# Swapping side chains on a minibinder for a DUF2442 domain-containing protein

Target, a DUF2442 domain-containing protein: MFHKIRAVHTLPDYRLHIQFSEGLTKIYDVKPLFTKWAAFKRLENESELFDDVEVDTGGYGIVWNDELDLSCDELYENGKTVKTPFDGLIAMSDATLLWGLHESTLRKAIAYGKLVNGIDACKYGKQWVISAEAMKREYGQPVN

Starting minibinder: MEEKIEKVKKIIANKARNARMEYIHELREAGVKVDDETIKKVKDKFFEIRDELIELAIKIIKSQ

Predicted complex (target, then binder):
Amino acid sequence: MFHKIRAVHTLPDYRLHIQFSEGLTKIYDVKPLFTKWAAFKRLENESELFDDVEVDTGGYGIVWNDELDLSCDELYENGKTVKTPFDGLIAMSDATLLWGLHESTLRKAIAYGKLVNGIDACKYGKQWVISAEAMKREYGQPVN
Amino acid sequence: MEEKIEKVKKIIANKARNARMEYIHELREAGVKVDDETIKKVKDKFFEIRDELIELAIKIIKSQ
């Protein structure tokens, strides 16, 4: 499964807060990499570099520079899952990608009650957010 | 010319990194074992490709 990265934020002590588009949140500790990969010592030695991290286009990884990056699979497999109030909530556009569906399919599902408005999906401001559990119930496992 | 070349270098480097990360992920999805040695080999190959494309782009720019 593609564990697409939605967002990355830095925490003290060389930790990363990783938000996955599937509604999962993990904290990843970079420090073990300082001894595994000599290049990762740059994060410790260059005081501003750690905070320059961004999500790579497409969400397959995070990047500090041309030399230093981490894959979504590394962050997923070796990050520690943390509980947040946003767990299991997926933007409609991410649900279409994860399940290989058109937005019109999900909008109709909400309109006809396959996804129950206010329970399985809810509009926060102008954006639809859908329960990952409801998506799995109605459409099975993600295909992407 | 120098400013254009630097912009193009950044574009190509970013595209190569995006493609490498996706490539490694797709290999894993296909059931290919991807260990640290494999990651290094793939990364080295994508650096070679990046550098070749940058060289080609510079030749194209200078021929204009």

Nothing here was measured in a lab; every structure and binding effect is a computational prediction.

## Trial 1: R20->I/D36->E

In the starting design, our first incumbent, the binder's R20 formed a salt bridge with target D69. Binder D36 formed one with target K36 and rested against W37. Swapping both was computed to be unfavorable. The variant could not be placed reliably on the target. Isoleucine gives up a charge and glutamate lengthens a side chain, but this trial alone could not separate the two effects.

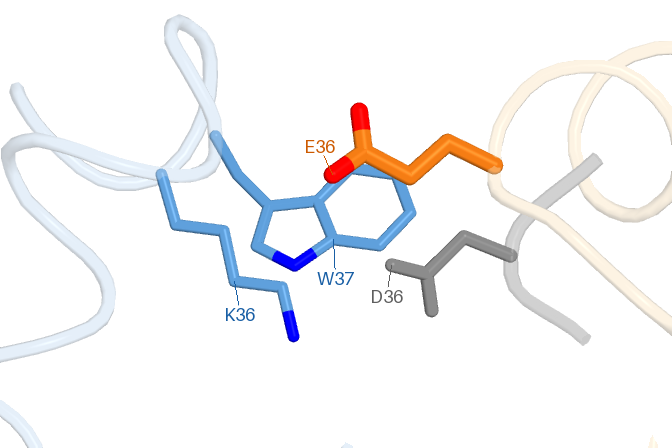
D36->E beside target K36 and W37, with the old side chain in gray, the new one in orange and target residues in blue. Only one of the repeated predictions is pictured each time, with dashes for its possible hydrogen bonds; a bond that most other predictions lack is treated as absent in the text.

## Trial 2: N18->G

N18, on the binder's first helix, hydrogen-bonded to target D56. With glycine there, predicted affinity was essentially unchanged, and the incumbent stayed. G18 only grazed D56, while binder F47 picked up contact with target E67. The hydrogen bond seemed dispensable, or its loss was offset.

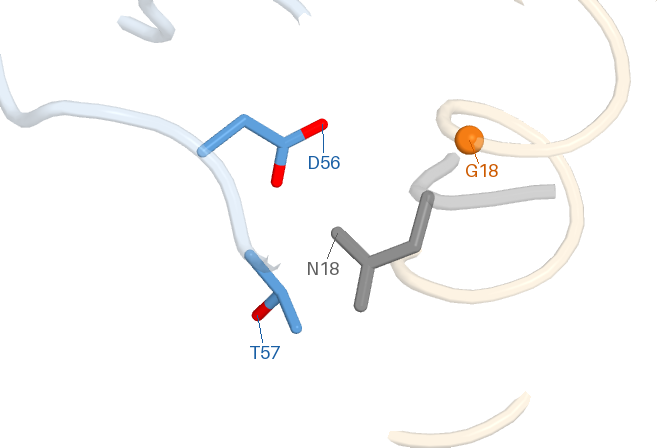
N18->G near target D56 and T57.

## Trial 3: H25->K

Further along that helix, H25 lay against target F2 and Y60 and hydrogen-bonded to D73. Lysine decreased predicted affinity, leaving no dependable binding arrangement. A positive charge might suit D73, but a flexible chain probably replaces a compact, polar ring poorly.

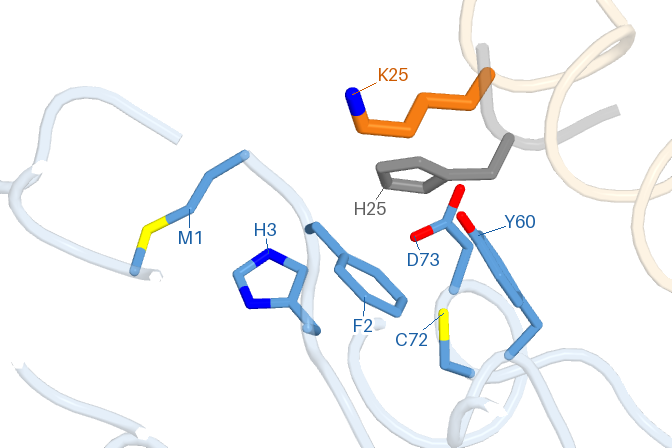
H25->K among target residues including F2, Y60 and D73.

## Trial 4: H25->F

Phenylalanine offered a different ring in place of the histidine that touched target F2, Y60 and D73. The swap was computed to be unfavorable, and the complex's geometry became uncertain. Phenylalanine cannot hydrogen-bond to D73, which suggests that aromatic character alone was insufficient.

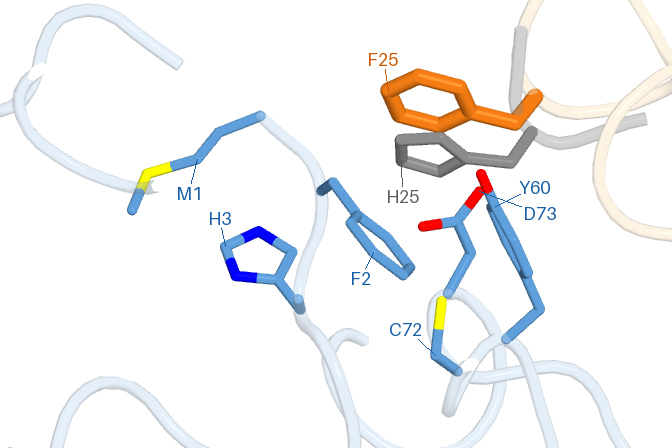
H25->F with target F2, Y60, D73 and their neighbors.

## Trial 5: R17->P

The binder's R17 pressed against target D56 and V63 and made a salt bridge with D56. Predicted affinity decreased with proline, and no trustworthy complex emerged. Proline removes the charge and tends to disrupt helices; either could have been responsible.

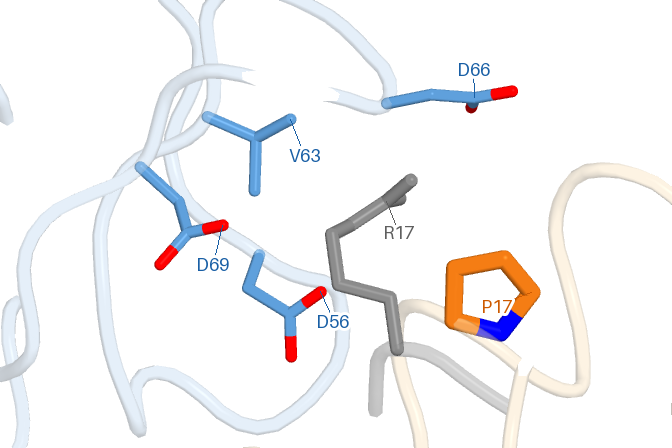
R17->P facing target D56, V63, D66 and D69.

## Trial 6: R17->K

Lysine preserved the positive charge that R17 presented to target D56, beside V63. It was computed to be unfavorable, with the binder's placement unresolved. Charge alone apparently fell short: arginine's longer reach and flat, hydrogen-bonding tip may matter in this acidic patch.

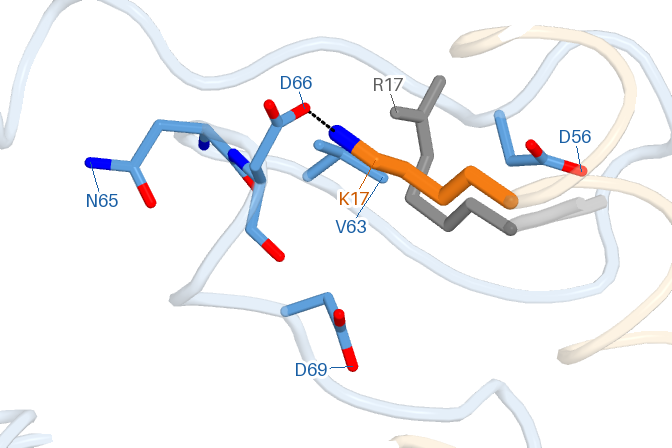
R17->K near target D56, V63, D66 and D69.

## Trial 7: E29->F

Binder E29 touched the target's first residue, M1, and hydrogen-bonded to its backbone. Substituting phenylalanine decreased predicted affinity and left the binding mode in doubt. A nonpolar ring cannot make that hydrogen bond, one possible explanation.

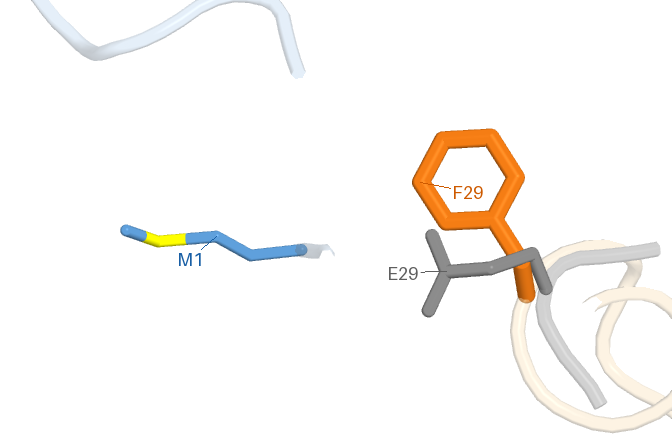
E29->F next to target M1.

## Trial 8: D36->E

This swap on the binder's second helix now came alone, lengthening the aspartate that contacted target K36 and W37. Predicted affinity hardly moved, so the incumbent stood. E36 kept the salt bridge and lay against both residues. That tolerance pointed to R20->I, which removed a partner for target D69, as the likely problem in trial 1.

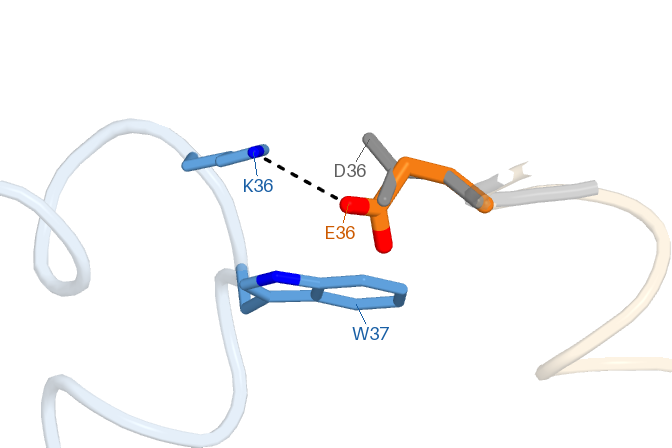
D36->E alongside target K36 and W37.

## Trial 9: K40->V

K40, also on the binder's second helix, had no consistent contact with the target. Valine was computed to be favorable, and this design became the incumbent. V40 settled against target W37, plausibly giving that large ring a compact, nonpolar partner. Elsewhere, binder F47 gained contact with target E67 and binder R50 formed a salt bridge to it, while binder K43 lost its bridge to target D69.

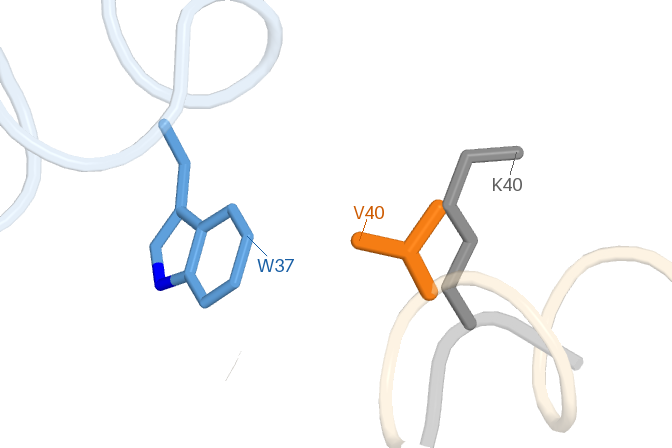
K40->V beside target W37.

## Trial 10: H25->K

Lysine was tried again in the new incumbent, where H25 touched target F2 and D73 and hydrogen-bonded to the latter. Predicted affinity decreased sharply. The binder again lacked a reliable placement, suggesting that V40 could not make up for the missing histidine.

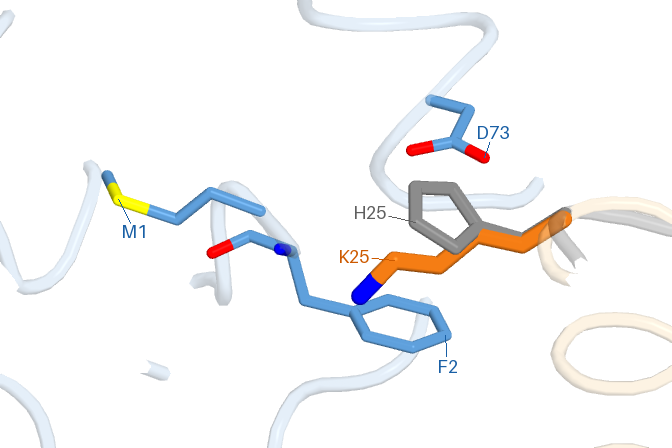
H25->K overlaid on the earlier design's pose, with target M1, F2 and D73.

## Trial 11: R17->Y

Binder R17 now contacted target D56, V63 and D69, retaining its salt bridge with D56. Tyrosine was computed to be strongly unfavorable, and no credible complex was found. Like proline and lysine, it probably could not reproduce arginine's combination of charge, reach and shape.

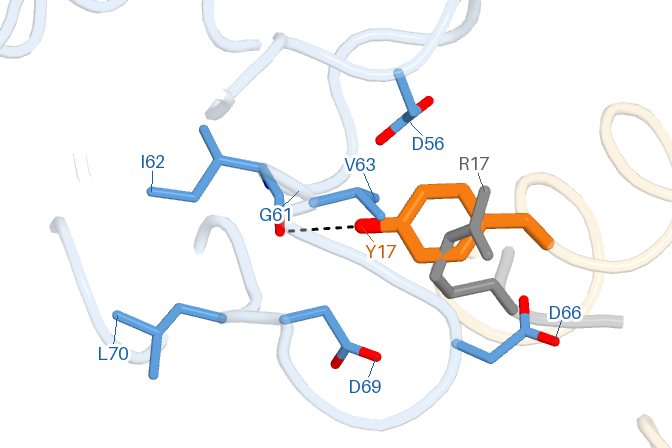
R17->Y among target residues including D56, V63, D66 and D69.

## Trial 12: A13->H/H25->W

On the first helix, binder A13 only brushed target D66, while H25 held its contacts with F2 and D73. The pair brought a large decrease in predicted affinity and an uncertain binding arrangement. Bulky tryptophan may have fitted poorly in histidine's place, though neither swap was tested alone.

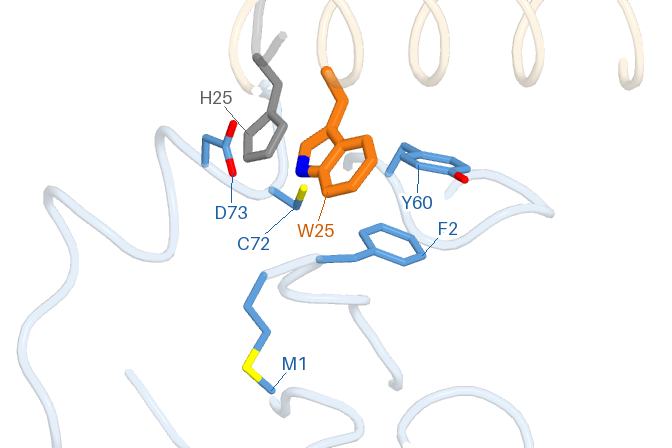
H25->W near target F2, Y60 and D73.

## Trial 13: H25->Y/F47->K

These swaps replaced the binder's H25, beside target F2 and D73, and its F47, which leaned on target E67. Together they were computed to be unfavorable. Y25 contacted target M1, F2 and Y60 and hydrogen-bonded to F2's backbone instead of D73, while K47 formed a salt bridge with E67.

Binder E22 shifted from F2 to Y60, binder R28 bridged to D73, and binder R50 lost its bonds to D66 and E67. The new contacts may not have repaid those lost, but the blame could not be assigned to either swap.

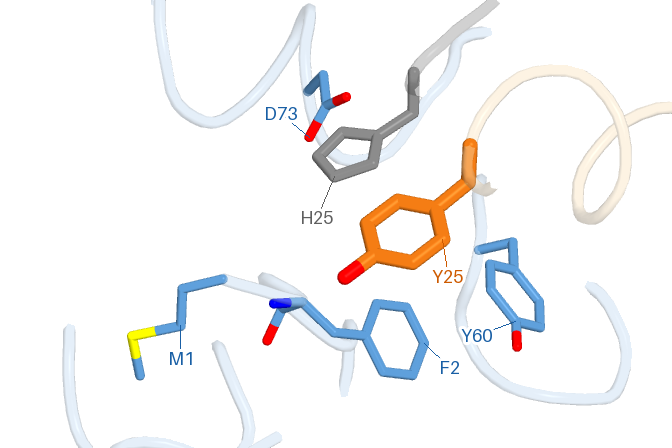
H25->Y with target M1, F2, Y60 and D73.

## Trial 14: M21->I

M21, on the binder's first helix, reached target Y60, G61, D69 and S71. Isoleucine increased predicted affinity and was carried forward with V40. I21 touched only Y60 and S71. Binder E22 gained a hydrogen bond to Y60, and binder R17 gained a salt bridge to target D66 while packing less against D56. The narrower footprint did not explain the gain, though a stiffer, branched side chain may have sat better against Y60.

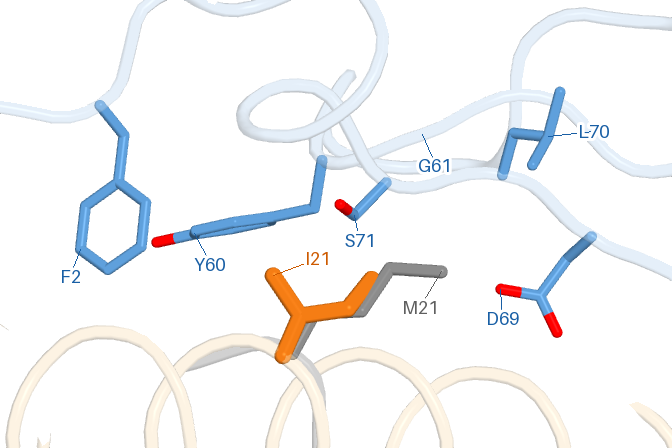
M21->I among target residues including Y60, G61, D69 and S71.

## Trial 15: A13->L/E22->I

Binder A13 hardly reached target D66, while binder E22 lay against target F2 and Y60 and hydrogen-bonded to Y60. Predicted affinity increased substantially, and both swaps entered the incumbent. L13 rested against D66, and I22 kept both aromatic contacts without the hydrogen bond. Binder R17 regained its packing against D56 and dropped its bridge to D66.

Leucine probably filled space that alanine left open, and isoleucine may have suited the two rings better than a charged side chain. Their separate contributions remained unknown.

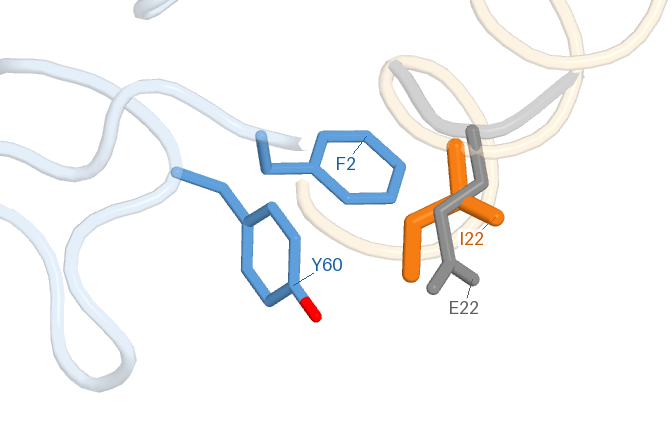
E22->I beside target F2 and Y60.

## Trial 16: R50->N

From the binder's second helix, R50 lay against target D66 and hydrogen-bonded to its backbone. The change to asparagine was computed to be unfavorable. N50 made no lasting contact with the target, probably because it was too short to reach this acidic loop.

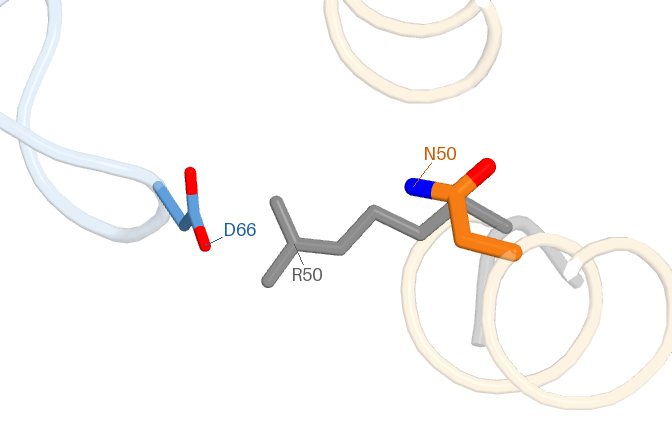
R50->N near target D66.

## Trial 17: I22->E/H25->K

This pair restored glutamate where binder I22 touched target F2 and Y60, and put lysine where H25 met F2 and D73. Predicted affinity decreased steeply, and the complex could not be modelled with confidence. H25->K had already been computed to be unfavorable alone, so the result said little about I22 itself.

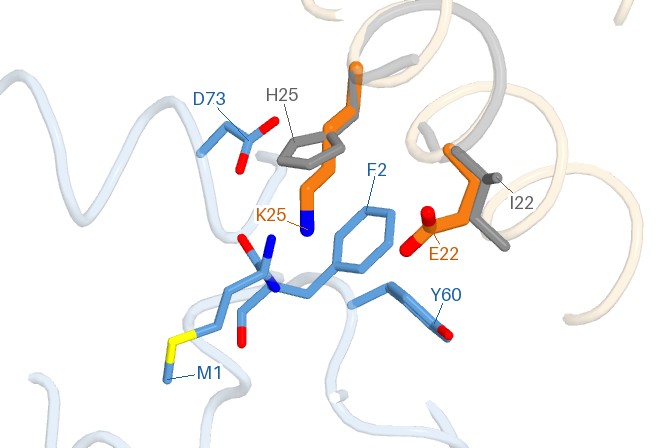
I22->E/H25->K overlaid on the earlier design's pose, with target M1, F2, Y60 and D73.

## The final design

The best design came from trial 15 and carried A13->L/M21->I/E22->I/K40->V. Its predicted affinity was far higher than the starting design's, and its interface was modelled with confidence.

Final sequence: MEEKIEKVKKIILNKARNARIIYIHELREAGVKVDDETIVKVKDKFFEIRDELIELAIKIIKSQ

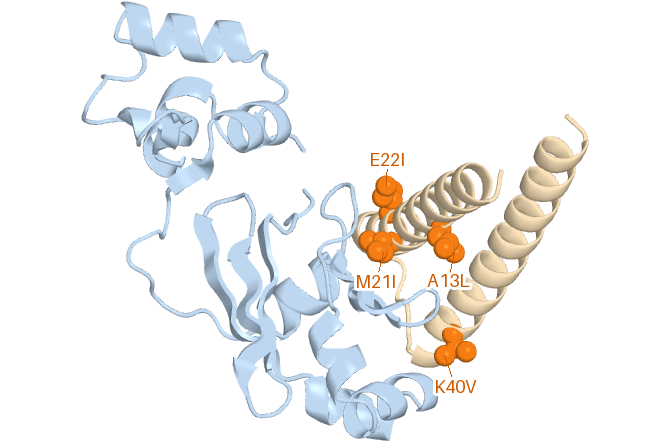
The whole final complex, with the target in pale blue, the binder in pale orange and side chains that differ from the start as orange spheres.

## What this target wants from a binder

The predictions favored specific polar side chains facing the target's acidic residues. Binder position 17 did best with arginine against D56, and position 25 with histidine between F2 and D73. Every variant replacing either was computed to be unfavorable. Arginine was also preferred at binder position 50, reaching target D66, and probably at 20, pairing with D69.

Around those anchors, the predictions favored branched, nonpolar side chains: V40 against target W37, I21 against Y60 and S71, and, as a pair, L13 against D66 with I22 against F2 and Y60. Binder position 36 accepted either aspartate or glutamate opposite target K36. Binder N14 and N18 hydrogen-bonded to the target's D56–T57 loop in the final model, and F47 rested on E67, but their importance was less clear; N18 had earlier been replaceable.

The predictions argued against treating lysine as a stand-in for R17 or H25, putting larger rings at either position, introducing proline at 17 or shortening R50. Phenylalanine at binder position 29 was also disfavored in the starting design.